The starting design was an antibody Fv, a pair of heavy and light variable domains, and modeling could not settle on how it sat against its target, an HPt domain-containing protein from Moritella. All the structures and changes in binding described here were predicted, and none was measured.

Target sequence: MNIDISDSLRHFFGRYSEERRLPLYRALVEELVNIHQQTALVDNDEKLNALKHQLKGICRYLSLALDEQINMMATLGQLHCLTDNIYGQVAAIEDEL

Starting design: VH: QVQLVQSGAEVKKPGSSVKVSCKASGGARLAALIHWVRQAPGQGLEYLGYIFPLTDQTNYNEKFKGRVTITADKSTSTAYMELSSLRSEDTAVYYCARGLFFPTDGSRDYWGQGTMVTVSS VL: DVVMTQSPLSLPVTLGQPASISCRSSQSLVDKYGTNWLYWFQQRPGQSPRRLIYKASNRDSGVPDRFSGSGSGTDFTLKISRVEAEDVGVYYCMQSINLLWTFGQGTKLEIK

A model of the two together, with the target as the first chain:
């Protein structure tokens, strides 16, 4: 799943001073990397619902309306693809912070 | 535009250590790994290892385990590579490079200018 | 340990003609999601390396479309459709399937 979230990220971080942006950005990256690595490494679906819950929490925090799309994901592969797309865009926005 | 700035050239004696710095110009890159690569005169590229500064996670090429230490100082946006027990065959240009764990569309690698380390008696 | 083997090691090319560089890995570079962890780098004389191609076939920003990457698994190819004078340099393939990089030996491209 490919989505463009760049404007949502700019809006989210734009509400904060530069000093406050860095800790928020750090926490976001750590959580996305954790989800991304777990979806790549875990071979069974025991953690699928927990990882979907984490990613939905991140998306809500960023004002991304993705709950229904994430709820419909049945595999770690689907979640991995979405997480990879979000992580890449979060990483790219660091230049603007 | 310079994005990674490395420390200057060094001349070292065999058996000593060298520590090369790599500072990100214009601030920290928290989502990125810092990789270290070297190139002996007239030779190809050889990988040393990486650090993920956000978590201090490191991983080293087995060839250099025990001699290489990679560290980062997030407050100064600077990574360091230390190579100990130097030999003449460690004479090389040492590069730092910045990239993502999982590169995607729009991501870009950035390389430092290189640091010449010469090991001679 | 992953071994990367490039061919040829020296590649003299006439301006405006195509060039092709082969890279073979000792292990498959494709992961369970179909991603090939194979990269191509260019090093111009006197310069630091720069990445041209990521994940086997994707051009980095600012890389001319005359460069293309292809292949999967263990066999990969970098092609330059029309060699220009600025393309002189050494080209490296590189793998990162286990997050540690391994470079090929390099292919020196020269204008004859």
């Amino acid at each position: 799943m490919n989505i463009d979230i760049s404007d949502s990220l700019r809006h989210f971080f734009g509400r904060y001073s530069e000093e406050r942006r860095l800790p928020l950005y750090r926490a976001l990256v750590e959580e996305l990397v954790n989800i991304h690595q777990q979806t790549a490494l875990v071979d069974n679906d025991e953690k699928l619902n927990a990882l979907k819950h984490q990613l939905k929490g991140i998306c809500r925090y960023l004002s991304l309306a993705l709950d229904e799309q994430i709820n419909m994901m049945a595999t770690l592969g689907q979640l991995h693809c979405l997480t990879d797309n979000i992580y890449g865009q979060v990483a790219a926005i660091e230049d603007e912070l | 535009q310079v994005q990674l700035v490395q420390s200057g050239a060094e001349v070292k004696k065999p058996g000593s250590s060298v520590k090369v710095s790599c500072k990100a110009s214009g601030g920290a890159r928290l989502a990125a790994l810092i990789h270290w690569v070297r190139q002996a005169p007239g030779q190809g590229l050889e990988y040393l290892g990486y650090i993920f500064p956000l978590t201090d996670q490191t991983n080293y090429n087995e060839k250099f385990k025990g001699r290489v230490t990679i560290t980062a100082d997030k407050s100064t946006s600077t990574a360091y590579m230390e190579l100990s027990s130097l030999r003449s065959e460690d004479t090389a240009v040492y590069y730092c490079a910045r990239g993502l764990f999982f590169p995607t569309d729009g991501s870009r690698d950035y390389w430092g200018q290189g640091t010449m380390v010469t090991v001679s008696s | 340990d992953v071994v990367m083997t490039q061919s040829p090691l020296s590649l003299p090319v006439t301006l405006g003609q195509p060039a092709s560089i082969s890279c073979r890995s000792s292990q498959s570079l494709v992961d369970k999601y179909g991603t090939n962890w194979l990269y191509w780098f260019q090093q111009r004389p006197g310069q630091s390396p720069r990445r041209l191609i990521y994940k086997a076939s994707n051009r980095d920003s600012g890389v001319p479309d005359r460069f293309s990457g292809s292949g999967s698994g263990t066999d990969f190819t970098l092609k330059i459709s029309r060699v220009e004078a600025e393309d002189v340099g050494v080209y490296y393939c590189m793998q990162s399937i286990n997050l540690l990089w391994t470079f090929g030996q390099g292919t020196k491209l020269e204008i004859k």

Residues are numbered sequentially along each chain, without an antibody numbering scheme, and the binder's are marked heavy or light. Each variant was made from the best design so far, called the baseline, and compared with it.

The first variant carried heavy T55R, in CDR-H2, and versus the starting design it was predicted to be the stronger binder. The Fv now had a defined pose, with the arginine lying against target E30. A long, positive side chain suits an acidic neighbor, though with no reliable pose for the threonine version, that explanation is an inference. This variant became the baseline.

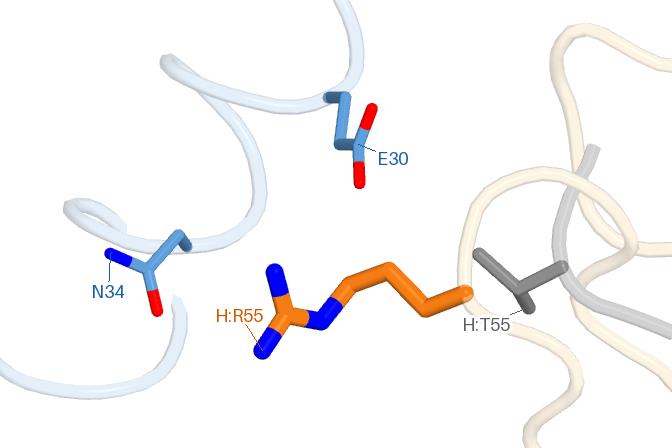
Heavy T55R near target E30 and N34, with the old side chain in gray, the new one in orange and target residues in blue. Dashes in these pictures mark polar contacts in a single prediction; the text counts only contacts that most of the models share.

In the presence of light Y33F, in CDR-L1, predicted binding appeared unaffected. The tyrosine had rested against target T39, G77 and H80 and hydrogen-bonded to the T39 backbone. Phenylalanine gave up that bond but kept the packing and added target A40, suggesting that the ring mattered more than its hydroxyl. The baseline stayed as it was.

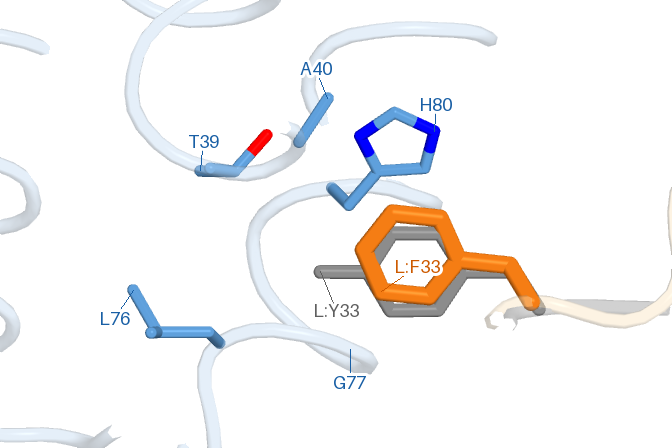
Light Y33F among target T39, A40, L76, G77 and H80.

Given heavy F101R, in CDR-H3, the binder was expected to bind the target worse. The phenylalanine had packed against target V33 and Q37, whereas the arginine variant could not be placed reliably. A charged group was probably a poor substitute for a ring beside a valine, and the mutation was dropped.

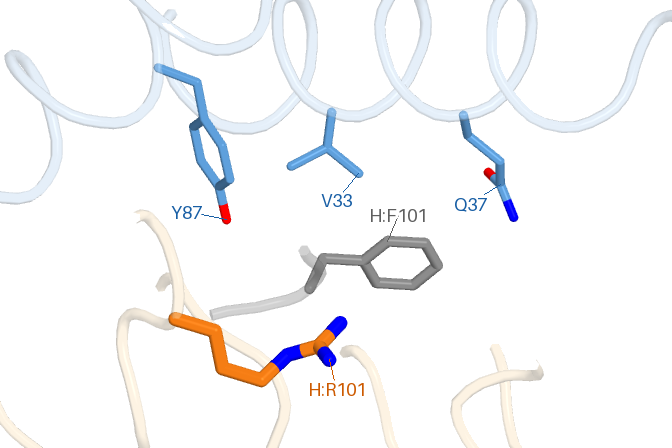
Heavy F101R laid onto the earlier design's pose, with target V33, Q37 and Y87.

Modeling suggested that with heavy A28K, in CDR-H1, the binder lost a great deal of affinity. The alanine had nestled against target Y25 and E94 while its backbone hydrogen-bonded to target R26 and E94. With lysine, no dependable pose emerged. A nearby glutamate might seem to invite a positive charge, but a backbone this close to the target may leave little room for a long side chain. Alanine stayed.

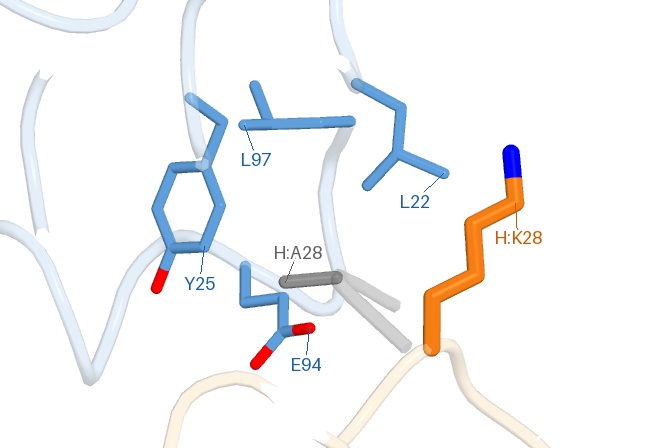
Heavy A28K beside target L22, Y25, E94 and L97.

Versus the baseline, the heavy G27I variant, one position earlier in the same loop, was predicted to be the weaker binder. The glycine had only grazed target L22 and E94, yet isoleucine left the pose uncertain. Such faint contacts do not explain the loss, which may instead reflect the shape of the loop. Glycine was kept.

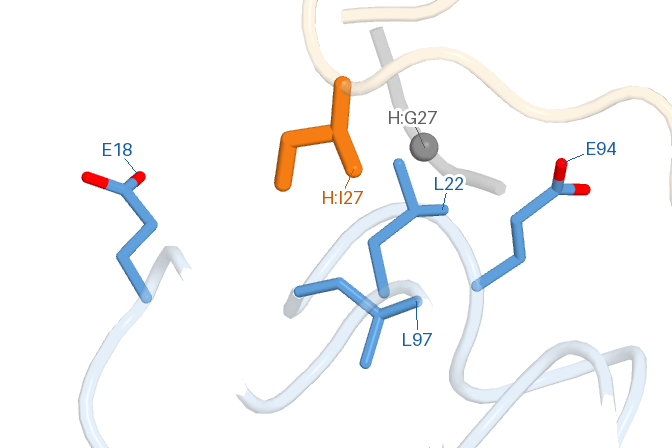
Heavy G27I laid onto the earlier design's pose, with target E18, L22, E94 and L97.

With heavy R55L in CDR-H2, computed binding appeared diminished. The arginine had lain against target E30, and with leucine the Fv again lacked a clear placement. Both threonine and leucine had now fared worse than arginine, which points to a need for reach, positive charge or both. Arginine remained in the baseline.

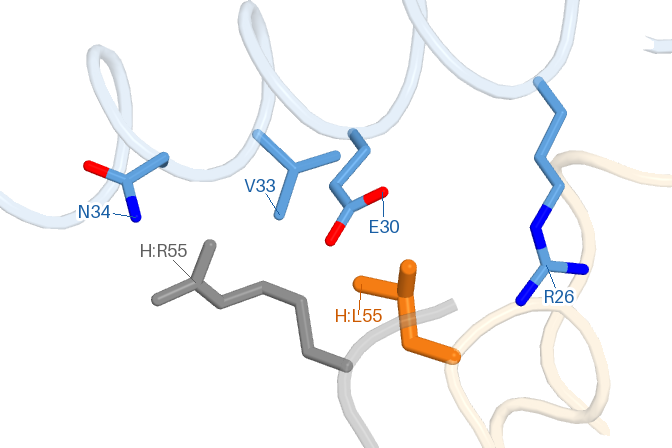
Heavy R55L near target R26, E30, V33 and N34.

Once given heavy F102T, in CDR-H3, the binder was predicted to hold the target less well. Threonine still touched target H36, as phenylalanine had, but a backbone hydrogen bond from heavy R29 to target R26 disappeared. A small, polar side chain probably buried less nonpolar surface against the same partner. The mutation was not kept.

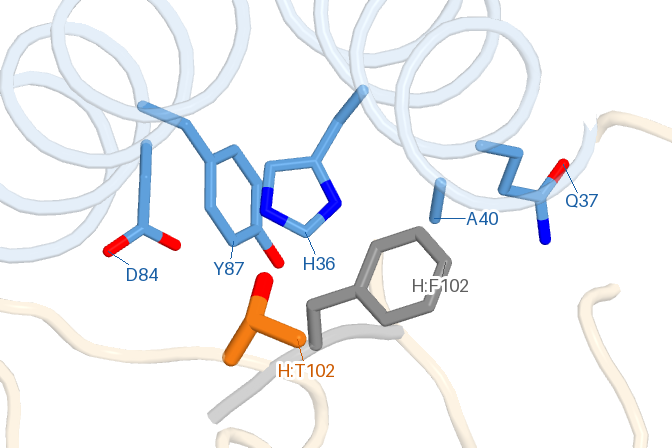
Heavy F102T with target H36, Q37, A40, D84 and Y87.

For heavy A28N, back in CDR-H1, modeling indicated a large loss of affinity. Alanine's close fit against target Y25 and E94 gave way to a complex with no trustworthy pose. Asparagine is neutral and much shorter than lysine, so charge alone could not account for both results. The position seemed to prefer something small and nonpolar, and it kept its alanine.

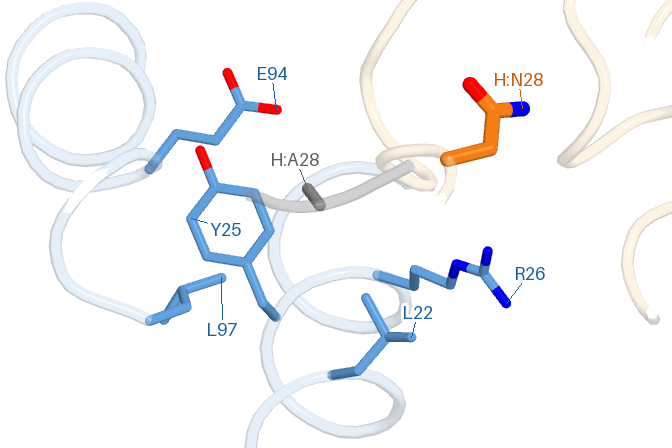
Heavy A28N laid onto the earlier design's pose, with target L22, Y25, R26, E94 and L97.

Compared with the baseline, the light Y33L variant was modeled as the weaker binder. Tyrosine had covered target T39, G77 and H80, while the leucine version found no settled position. Since phenylalanine had been tolerated, the missing hydroxyl was an unlikely cause. This patch apparently suited a flat aromatic ring better than a branched aliphatic group, and tyrosine stayed.

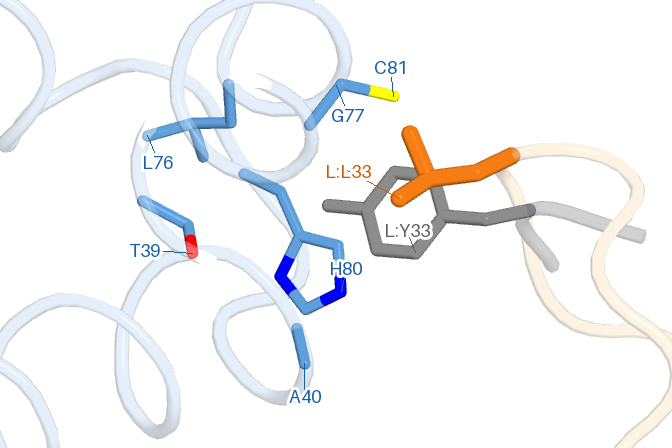
Light Y33L among target T39, A40, L76, G77, H80 and C81.

In the presence of heavy R98Q, at the base of CDR-H3, predicted binding appeared reduced. The arginine had formed a salt bridge with target E94. Glutamine can make hydrogen bonds but is shorter and uncharged, and its variant could not be positioned with confidence. Loss of the charge pair was the likely reason, and the baseline was unchanged.

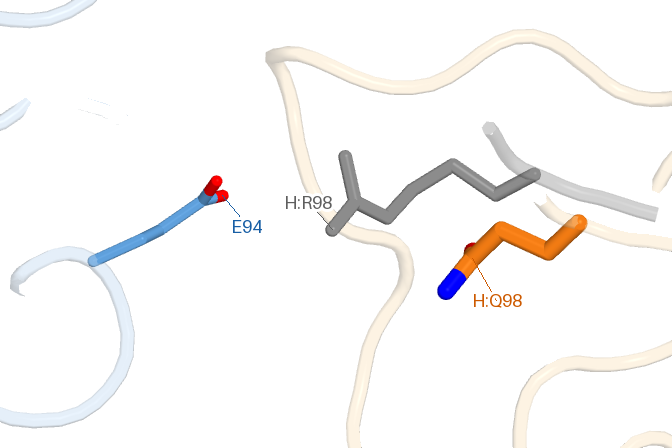
Heavy R98Q next to target E94.

Given heavy G27A, in CDR-H1, the binder was expected to bind far worse. One added methyl group, where glycine had merely brushed target L22 and E94, left the pose unresolved. Alanine fared even worse than the bulkier isoleucine, so the penalty did not track size. Glycine can adopt backbone angles that strain other residues, and the loop may have depended on that freedom. The mutation was discarded.

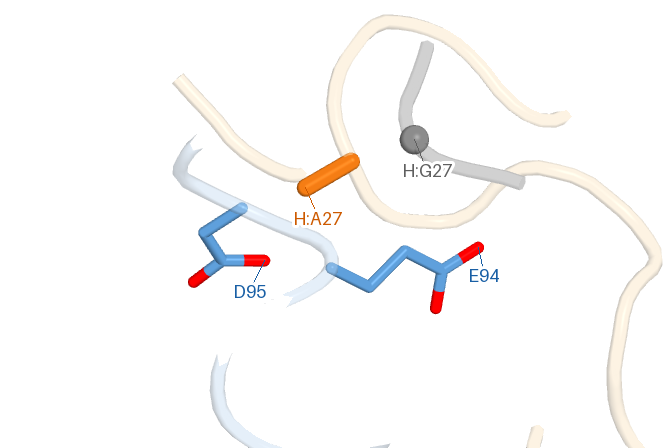
Heavy G27A near target E94 and D95.

Modeling suggested that with heavy F102I, in CDR-H3, the binder gained affinity. Where phenylalanine had packed only against target H36, isoleucine also reached target D84 and Y87. Its neighbors adjusted too: heavy F101 picked up target H36, and heavy T104 traded target D84 for Y87 and G88. Isoleucine branches close to the backbone as threonine does, but is larger and wholly nonpolar, so shape and hydrophobicity together probably made the fit. This variant, carrying heavy T55R and F102I, became the baseline.

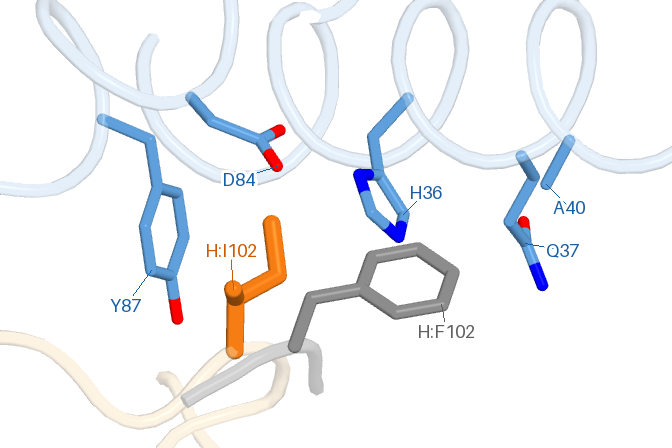
Heavy F102I with target H36, Q37, A40, D84 and Y87.

Light Y33F was then tried on the new baseline, and the variant was predicted to be an equally good binder. Again the hydrogen bond to the backbone of target T39 was lost, while the ring stayed against T39, G77 and H80 and added A40. The hydroxyl looked dispensable in both backgrounds, but with no advantage the mutation was not carried forward.

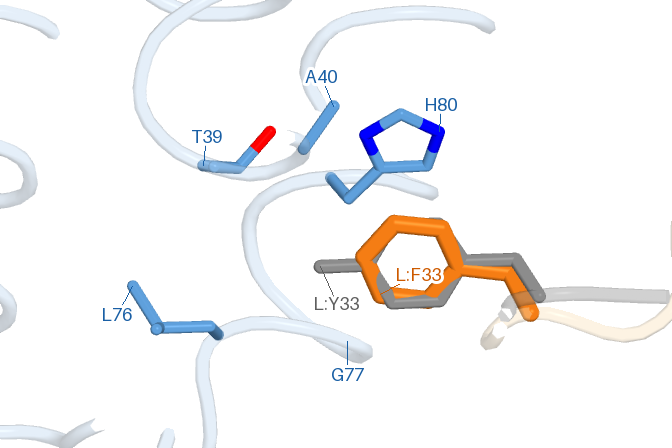
Light Y33F beside target T39, A40, L76, G77 and H80.

With heavy F101R, also revisited, computed binding appeared sharply diminished. By now the phenylalanine lay against target V33, H36 and Q37, and its backbone hydrogen-bonded to target Y87. Arginine again left no convincing pose. The penalty was larger than before, perhaps because the loop had a closer fit to lose, and phenylalanine stayed.

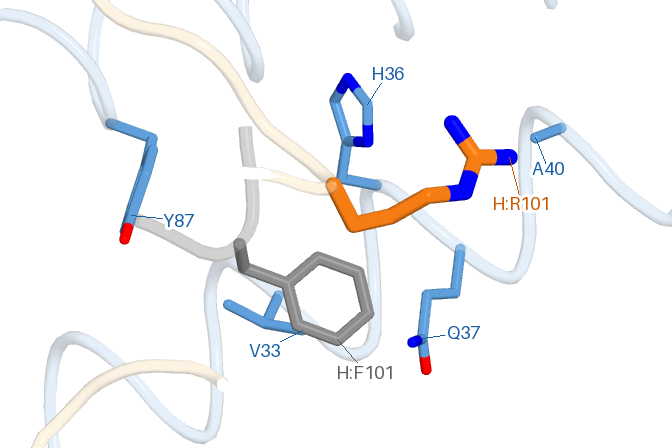
Heavy F101R among target V33, H36, Q37, A40 and Y87.

When given heavy R98T, in CDR-H3, the binder was predicted to bind much worse. The salt bridge to target E94 could no longer form, and the placement of the Fv became uncertain. Threonine lacks the charge, as glutamine did, and has still less reach. That could explain the steeper loss, although the two were tried on different baselines. Arginine was retained.

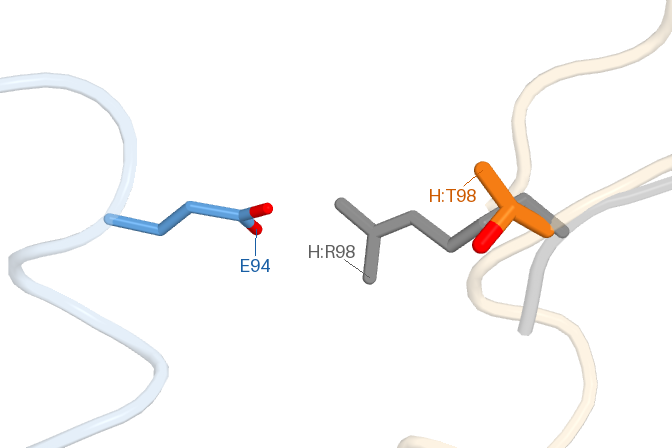
Heavy R98T laid onto the earlier design's pose, with target E94.

For heavy R29F, in CDR-H1, modeling pointed to a large gain in affinity. The residue's backbone hydrogen bond moved from target R26 to target E94, and contacts shifted along the loop. Heavy G27 gained a backbone hydrogen bond to target D95, heavy A28 met target A91, and heavy L30 met target L22. In exchange, heavy A28 and A31 left target Y25, and heavy A28 lost its backbone bond to target E94.

The new ring itself showed no packing against the target, so its effect was probably indirect. It may have favored a different loop shape, or helped by removing a positive charge near target R26. The mutation joined the baseline.

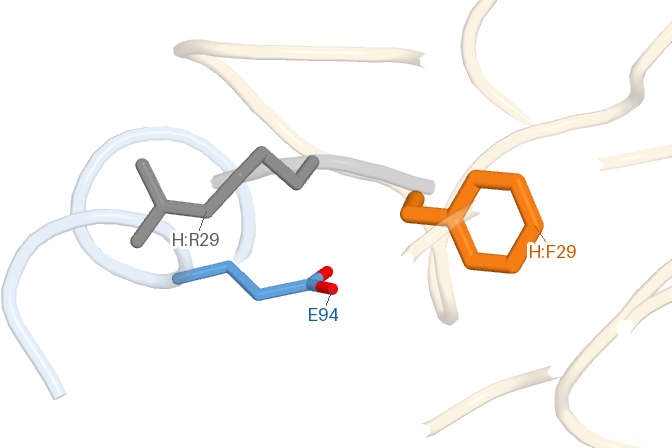
Heavy R29F and target E94, with the old binder laid onto the new pose.

Versus that baseline, the heavy F101N variant was predicted to be the weaker binder. Phenylalanine had leaned on target V33, whereas asparagine made no lasting contact with the target. New packing of heavy A31 against target V29 and light Y33 against target A40 evidently did not compensate. As with arginine, a polar replacement seemed ill suited to this hydrophobic spot, and it was dropped.

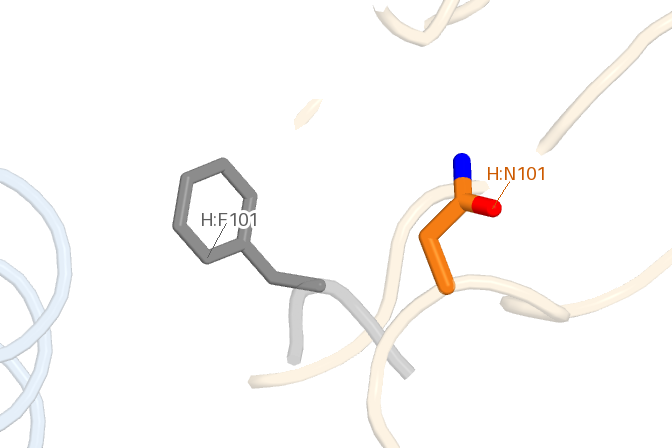
Heavy F101N, with the old binder laid onto the new pose and no target residue close enough to draw.

In the presence of heavy T104S, in CDR-H3, predicted binding appeared essentially unchanged. Threonine had packed against target D84, while serine only skimmed D84 and G88. The extra methyl group seemed to contribute little, and the baseline kept its threonine.

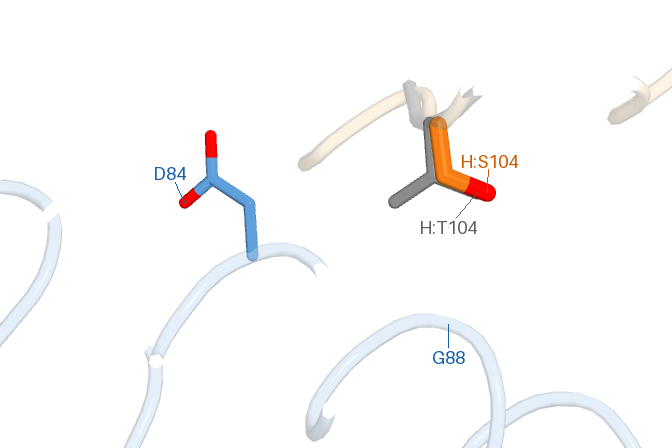
Heavy T104S near target D84 and G88.

The best design overall combined heavy T55R, F102I and R29F. It was predicted to bind far better than the starting design, and its interface was modeled with confidence.

Final design: VH: QVQLVQSGAEVKKPGSSVKVSCKASGGAFLAALIHWVRQAPGQGLEYLGYIFPLRDQTNYNEKFKGRVTITADKSTSTAYMELSSLRSEDTAVYYCARGLFIPTDGSRDYWGQGTMVTVSS VL: DVVMTQSPLSLPVTLGQPASISCRSSQSLVDKYGTNWLYWFQQRPGQSPRRLIYKASNRDSGVPDRFSGSGSGTDFTLKISRVEAEDVGVYYCMQSINLLWTFGQGTKLEIK

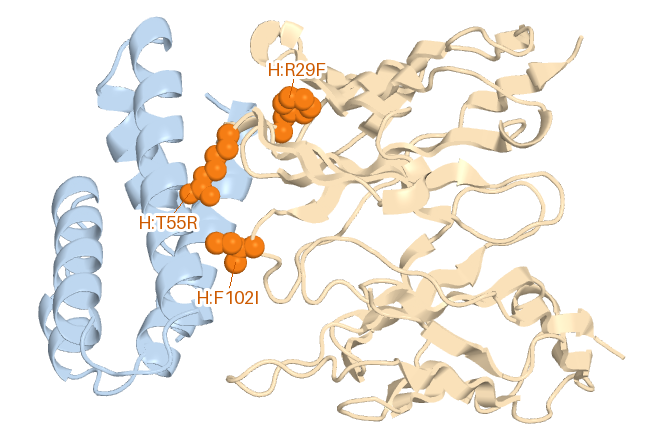
The whole final complex, with the target in pale blue, the binder in pale orange and the side chains that differ from the start as orange spheres.

On this largely helical site, the predictions favored a CDR-H1 that brought its backbone close to the target. In the final model, heavy F29, L30 and A31 all made backbone hydrogen bonds to target E94, and heavy G27 made one to target D95. The preferred residues were glycine at heavy 27, a small alanine at heavy 28 and phenylalanine over arginine at heavy 29.

They also favored long, positive side chains facing two target glutamates. Heavy R55 ended with a salt bridge to target E30 and hydrogen bonds to target N34 and Q37. Heavy R98 paired with target E94 in earlier baselines and tolerated neither replacement, although that bridge was not among the final contacts.

Elsewhere, the preference was for nonpolar side chains of a particular shape: phenylalanine at heavy 101 against target V33, isoleucine at heavy 102 against target H36, D84 and Y87, and either tyrosine or phenylalanine at light 33 against target T39, G77 and H80. Heavy 104 accepted both threonine and serine. The changes to avoid, as far as these predictions went, were adding a side chain at heavy 27, putting larger polar residues at heavy 28, removing the arginine at heavy 55 or 98, making heavy 101 or 102 polar, and giving up the aromatic ring at light 33.